The starting design was a 65-residue minibinder that lay against an archaeal endonuclease through three helices and the loops between them.

Target sequence: MKGVYCLVIELKGGMDVSVGCLGVLGFRKGFYVYVGSALNSLESRVGRHLRVEKKRFWHIDYLLEHAVVVDVVYAESSGRVECGIAERINRKLMPIPGFGCSDCGCGSHLFYSSGIEEAKEAIKEAFTGVGLKPQTTIFKASL

Starting sequence: QPLPLPPYRFLQRVLERVDRAQARGTDADGADDADDAAGGPRHVTPASLENYRRLQEVLRQPPAQ

Here is the predicted structure of the unmutated complex.
């Protein structure tokens, strides 16, 4: 399916990460929201983020070498809503400036939150704000 | 209009794509992933292994409400 997604990512300890051409960025312990889209397949794009072996191509690839995905939120969409979602999340969460921004006018596609519920709420409000019904996957911590 | 794909079914399709890609080294069946075009070495890290393990774990224990 085509559409838009967010990854909720946990970094369990603060560290510096080399992020391609952005250079070395400092990341705090906590949660990060990454906004992306898929023109052909959400399943393949999300799968690429979650596979064991992958190349360092997008900025997010560098962060995911050190951090784990704890939730995926997605919606099917034929429209260009990625930047609209990122802008709405930016109203509530601290941006990582320039992250994931190639040819769009957005300031960032990666955002920091100190709490997972804050991150999930910001995502839900952003999807709703662009007229989408978000579907959440339950990446629950181990029982 | 088709009904939204249930999240558990979505993750099943995600895992199928991950397993297919890892078995072939790329998304051989209609690859649309930009990293296949970019070239360069592939990397495995403790975090990438954990991400894959979490995906498998979620699908072994479907969410109970």
């Amino acid at each position: 399916m085509k559409g838009v997604y967010c990854l909720v990512i946990e970094l369990k300890g603060g560290m510096d990460v080399s992020v391609g051409c952005l250079g070395v960025l400092g990341f705090r312990k906590g949660f990060y929201v990454y906004v992306g889209s898929a023109l052909n397949s959400l399943e393949s794009r999300v799968g690429r983020h979650l596979r064991v072996e992958k190349k360092r191509f997008w900025h997010i690839d560098y962060l995911l070498e050190h951090a784990v995905v704890v939730d995926v939120v997605y919606a099917e969409s034929s429209g260009r809503v990625e930047c609209g979602i990122a802008e709405r999340i930016n109203r509530k969460l601290m941006p990582i400036p320039g992250f994931g921004c190639s040819d769009c006018g957005c300031g960032s596609h990666l955002f920091y939150s100190s709490g997972i519920e804050e991150a999930k709420e910001a995502i839900k409000e952003a999807f709703t704000g662009v007229g989408l019904k978000p579907q959440t996957t339950i990446f629950k911590a181990s029982l | 209009q088709p009904l939204p794909l249930p999240p558990y079914r979505f993750l099943q399709r995600v895992l199928e794509r991950v397993d297919r890609a890892q078995a072939r080294g790329t998304d051989a069946d209609g690859a649309d992933d930009a990293d296949d075009a970019a070239g360069g070495p592939r990397h495995v890290t403790p975090a990438s292994l954990e991400n894959y393990r979490r995906l498998q774990e979620v699908l072994r224990q479907p969410p109970a409400q």

All structures and effects described here were predicted, and none was measured. The binder's first helix ran along target residues E43 to G47 and reached T137 and F139. An acidic loop and the short second helix faced the target's basic R48, R51 and K55 and its aromatic F57, while the third helix covered L50, V52 and H66 to V69. Each candidate was made from, and compared with, the best design so far, termed the baseline.

With A47E and P63K, predicted binding deteriorated sharply against the baseline. In the third helix, A47 had rested against target H66 and A67, whereas P63 in the tail only grazed target I138. No reliable pose emerged. Glutamate may have been too large for the alanine's place, although the two substitutions were not tested separately.

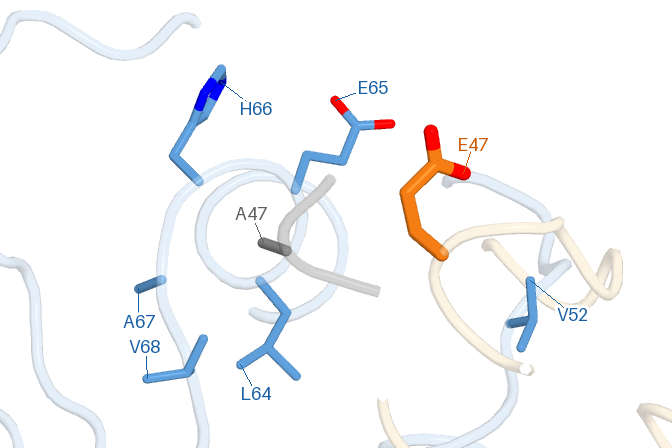
A47E overlaid on the earlier pose near target H66 and A67, with the old side chain gray, the new one orange and target residues blue. Only one of the repeated predictions is pictured each time, with dashes for its possible hydrogen bonds; only those that persist from model to model count as bonds in the text.

When P6S and R17Y were made in the first helix, modelled binding stayed about level, and neither was kept. Position 6 remained at the fringe of target Y74. Tyrosine gave up the arginine's hydrogen bonds to target S41 and S44 but lay against S44 and G47, perhaps an even exchange.

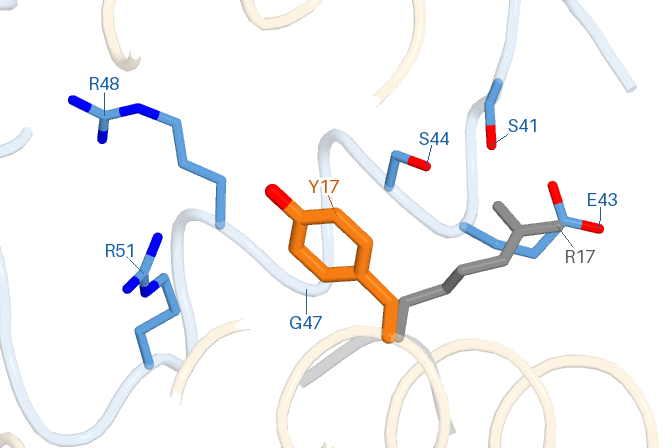
R17Y beside target S41, E43, S44 and G47.

The predicted result of V14Q with R17W was much poorer binding. V14 had nestled against target E43 and V46, a turn from the hydrogen bonds of R17, and the candidate could not be placed with confidence. A polar amide in a close nonpolar contact, the bulk of tryptophan, or both could have been responsible.

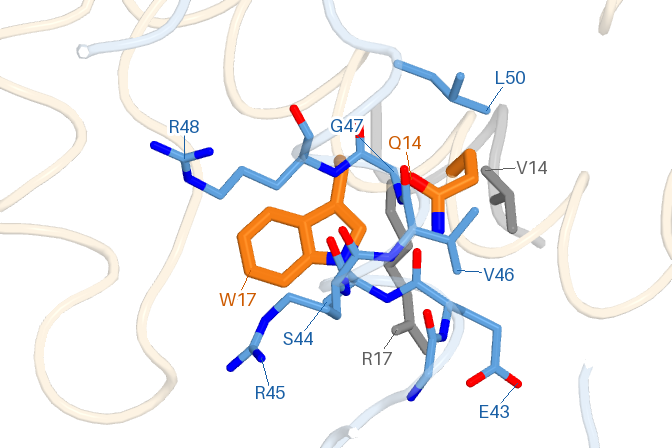
V14Q and R17W overlaid on the earlier pose near target E43, S44 and V46.

With T45S, the computed association seemed to hold, and the baseline was retained. Just before the third helix, serine made the same hydrogen bond as threonine to the backbone of target E65, suggesting that the methyl group added little.

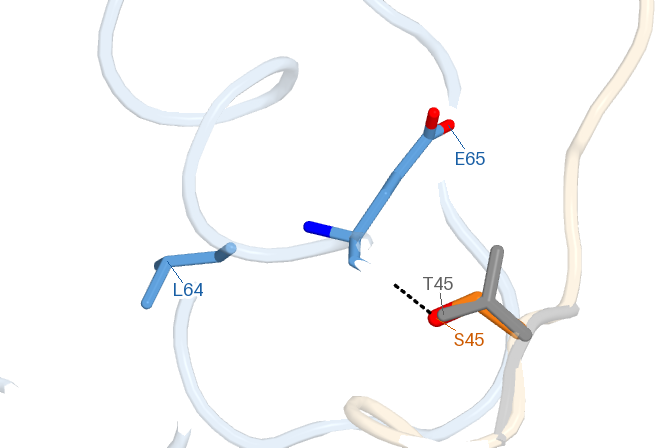
T45S beside target L64 and E65.

A34K probably made no real difference to predicted affinity and was not adopted. In the second helix, alanine had touched target F57, while lysine found no stable partner, so that small contact appeared dispensable.

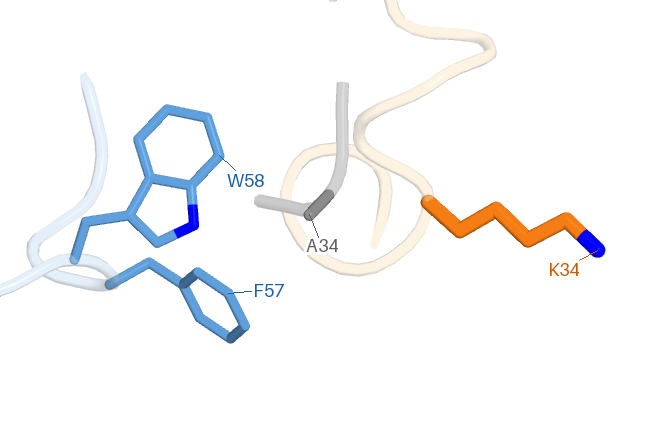
A34K near target F57 and W58.

With D32N and D35A, predicted binding improved greatly, and this candidate became the baseline. In the loop, D32 had hydrogen-bonded to target N40; asparagine instead bonded to R45 and the S44 backbone and leaned on R48. In the second helix, A35 surrendered the aspartate's salt bridges to target R48 and R51 but sat against R48, F57 and, newly, W58. Nearby, binder D29 gained hydrogen bonds to target S41 and S44, and the binder's A31 backbone gained one to R45. Removing two charges from a crowded acidic stretch may have let it settle more closely, though neither substitution could be credited alone.

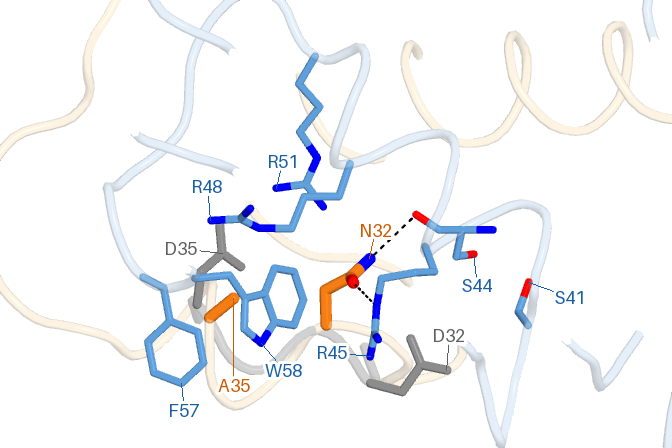
D32N and D35A among target S44, R45, R48, F57 and W58.

When D29H and A35E were introduced, modelled binding fell steeply. Histidine lost the aspartate's hydrogen bonds to target N40, S41 and S44, and neighbouring loop contacts went too. Glutamate still met target F57 and W58 but left R48. The loss of a loop anchor and the return of an acid beside aromatic rings were both plausible causes.

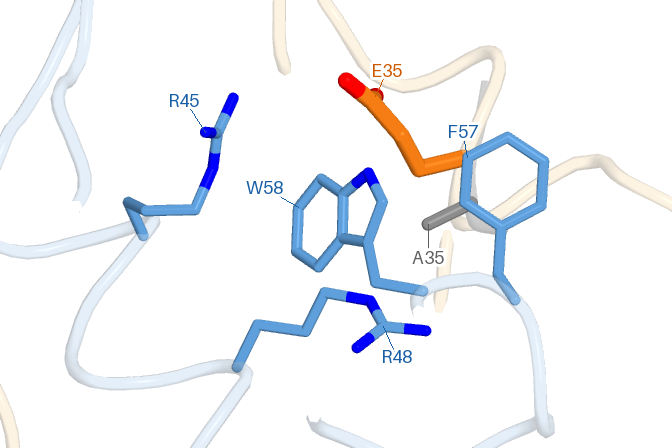
A35E beside target R45, R48, F57 and W58.

On balance, P41D with H43R left predicted binding essentially unaffected, and the pair was not carried forward. In the loop after the second helix, position 41 still only brushed target K54 and K55. R43 preserved the backbone hydrogen bond to target K54 and added a salt bridge to E65, a gain possibly offset by the nearby positive charge of R56.

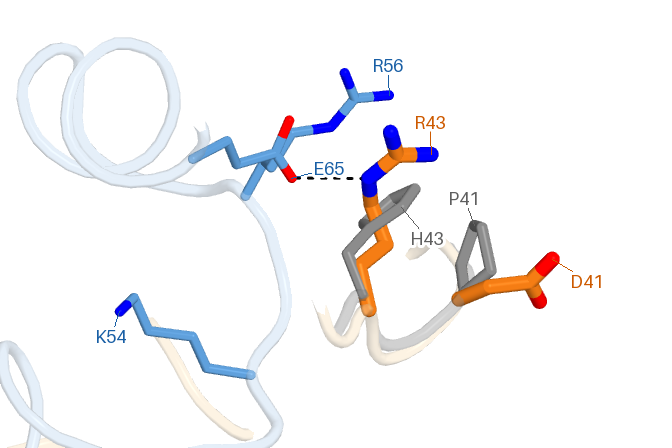
P41D and H43R near target K54, R56 and E65.

With D27S, the computed association seemed to deteriorate severely. This loop aspartate had touched target S44 and formed a salt bridge with R51, and the shorter, neutral serine did neither. Binder D29, A31 and N32 each lost a hydrogen bond as well, suggesting that D27 held the wider loop in place.

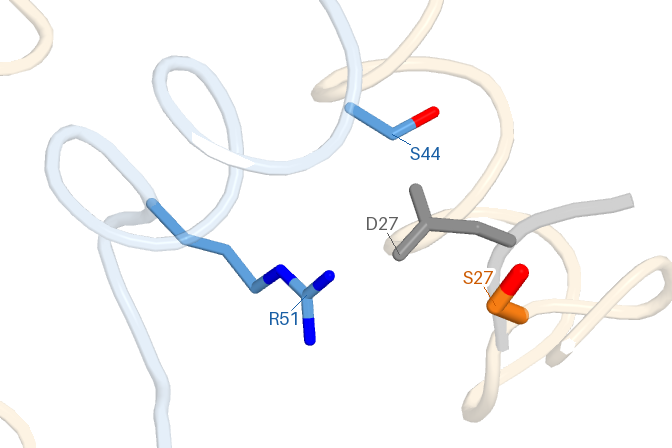
D27S near target S44 and R51.

G40A with H43R probably brought a large loss of predicted affinity. R43 repeated its earlier contacts and A40 met target K55 more closely than glycine had, but binder D29 and A31 lost hydrogen bonds to target S41, S44 and R45. Since H43R had been tolerated alongside P41D, the loop may have needed glycine's flexibility, although G40A was never tested alone.

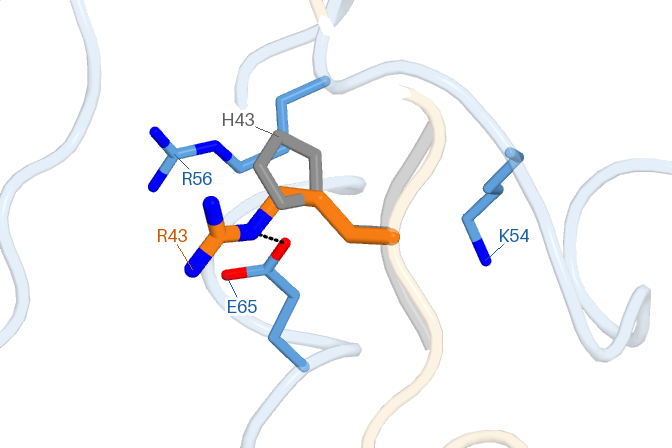
H43R beside target K54, R56 and E65.

With P6E, predicted binding improved over the baseline, and the substitution was carried forward. Like proline, glutamate scarcely reached target Y74. Binder L3 gained a contact with target T137, while binder F10 and V58 lost theirs with V46 and I138, respectively. These shifts did not explain the gain; replacing proline may have altered how the first helix began.

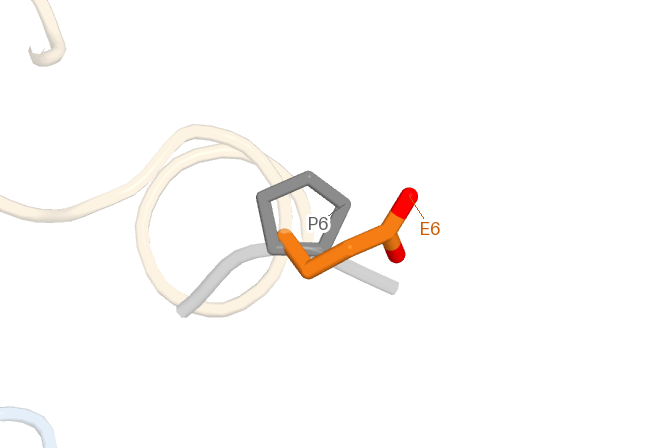
P6E, with no target residue close enough to be drawn.

When A37R was made in the second helix, modelled binding went down. Alanine had only skimmed target K55, and arginine made no lasting contact, while binder D27, D29 and A31 lost interactions with target S44 and R45. A positive charge near this basic surface may have unsettled the loop.

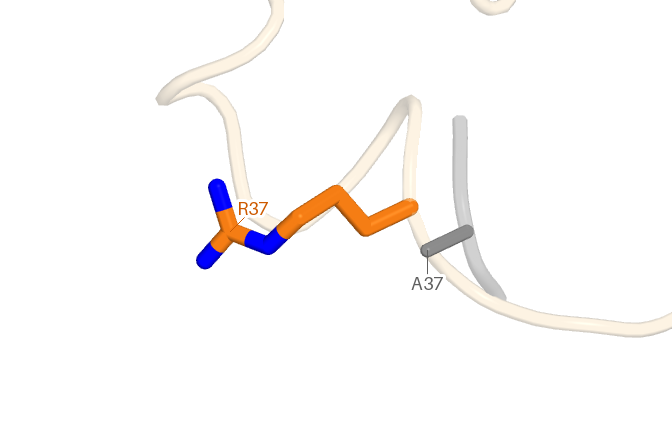
A37R, with no target residue near enough to appear.

The net prediction for N32T was poorer binding. Asparagine had hydrogen-bonded to target S44 and R45, whereas threonine only grazed N40 and S44, and the salt bridge from binder D27 to target R51 disappeared. The short, branched side chain presumably lacked the amide's reach.

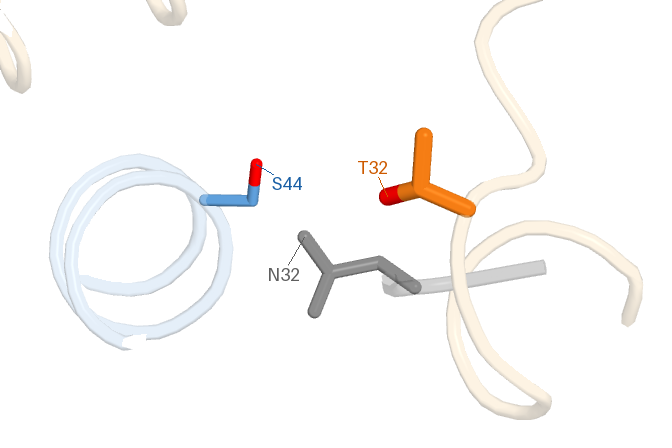
N32T beside target S44, with the old binder overlaid on the new pose.

With L11D, the computed association appeared to weaken drastically. From the first helix, leucine had lain against target T137 and F139, and with aspartate no dependable pose was found. Placing a charge in this largely nonpolar contact was the likely cost.

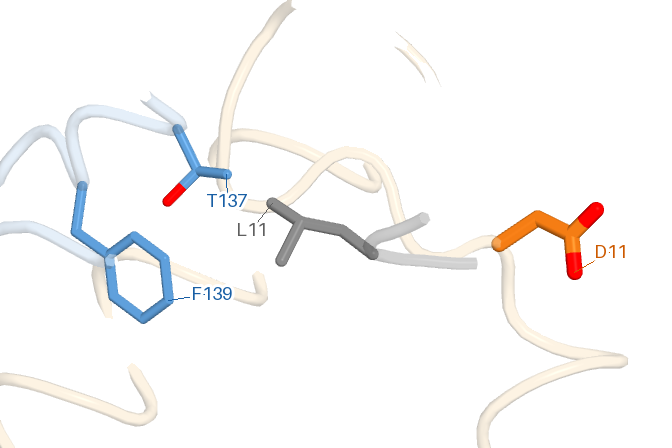
L11D overlaid on the earlier pose beside target T137 and F139.

F10I was predicted to bring a probable, and large, loss of affinity. The ring had spanned target M1, L42, E43 and Y74 from the first helix, and without it the binder's placement became uncertain. Hydrophobicity alone was apparently insufficient, perhaps because branched isoleucine could not cover the same surface.

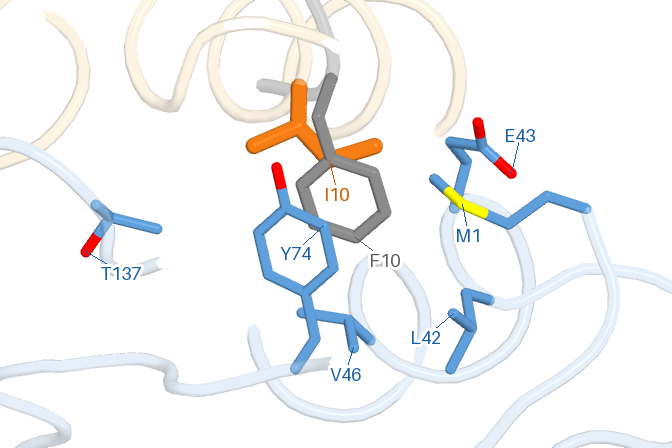
F10I overlaid on the earlier pose among target M1, L42, E43 and Y74.

With N51W, predicted binding fell far below the baseline. In the third helix, asparagine had fitted against target L50, V68 and V69 and hydrogen-bonded to the V69 backbone. Tryptophan touched H49, L50 and V69 but lacked that bond, and binder Q22 and V44 no longer packed against target V52. Its bulk may have displaced the binder, outweighing a new salt bridge from binder E50 to target K12.

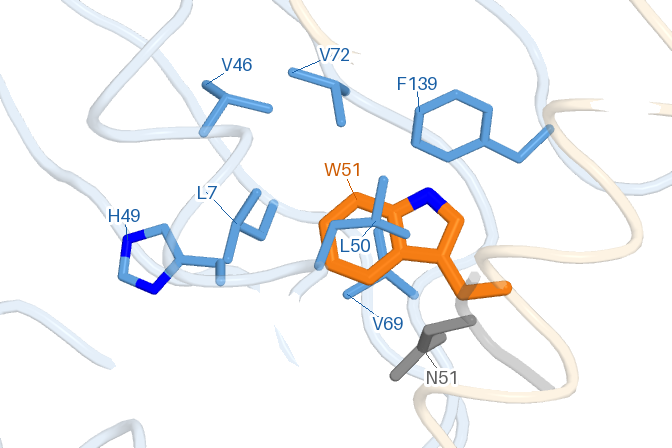
N51W among target H49, L50 and V69.

The best design overall therefore carried P6E, D32N and D35A. Its interface was modelled with confidence, and it was predicted to bind far better than the starting design.

Final sequence: QPLPLEPYRFLQRVLERVDRAQARGTDADGANDAADAAGGPRHVTPASLENYRRLQEVLRQPPAQ

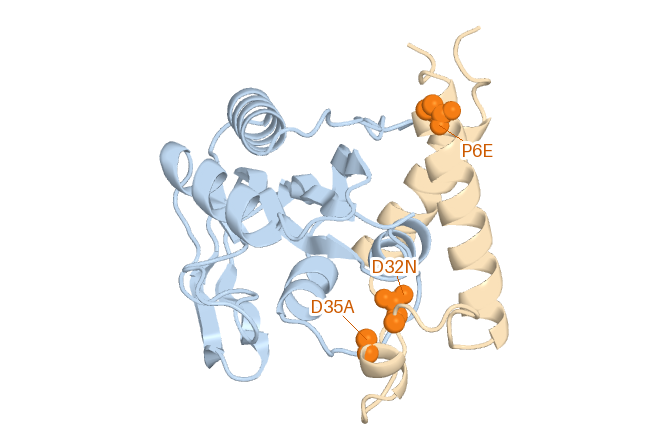
The final complex, with the target pale blue, the binder pale orange and the side chains of P6E, D32N and D35A as orange spheres.

Taken together, the predictions favoured a first helix with an aromatic ring at position 10, against target M1, L42 and Y74, and a nonpolar side chain at 11, against F139. Glutamate was preferred to proline at 6, for reasons the contacts left open. In the third helix they favoured a compact amide at 51, bonded to the target's V69 backbone. Paired substitutions suggested, less firmly, keeping valine at 14, glycine at 40 and alanine at 47.

Along the target's basic face, the predictions favoured well-placed acids over more numerous ones. In the best design, binder D27 paired with target R51, D36 with R48 and R51, and D29 hydrogen-bonded to S41 and S44, while a neutral amide at 32 and an alanine at 35 completed the fit. Binder positions 34 and 45 tolerated the changes tried. The changes the models disfavoured were acid in the nonpolar contact at 11, loss of the ring at 10, bulk at 51, arginine at 37, and those that loosened the polar network running from 27 to 32.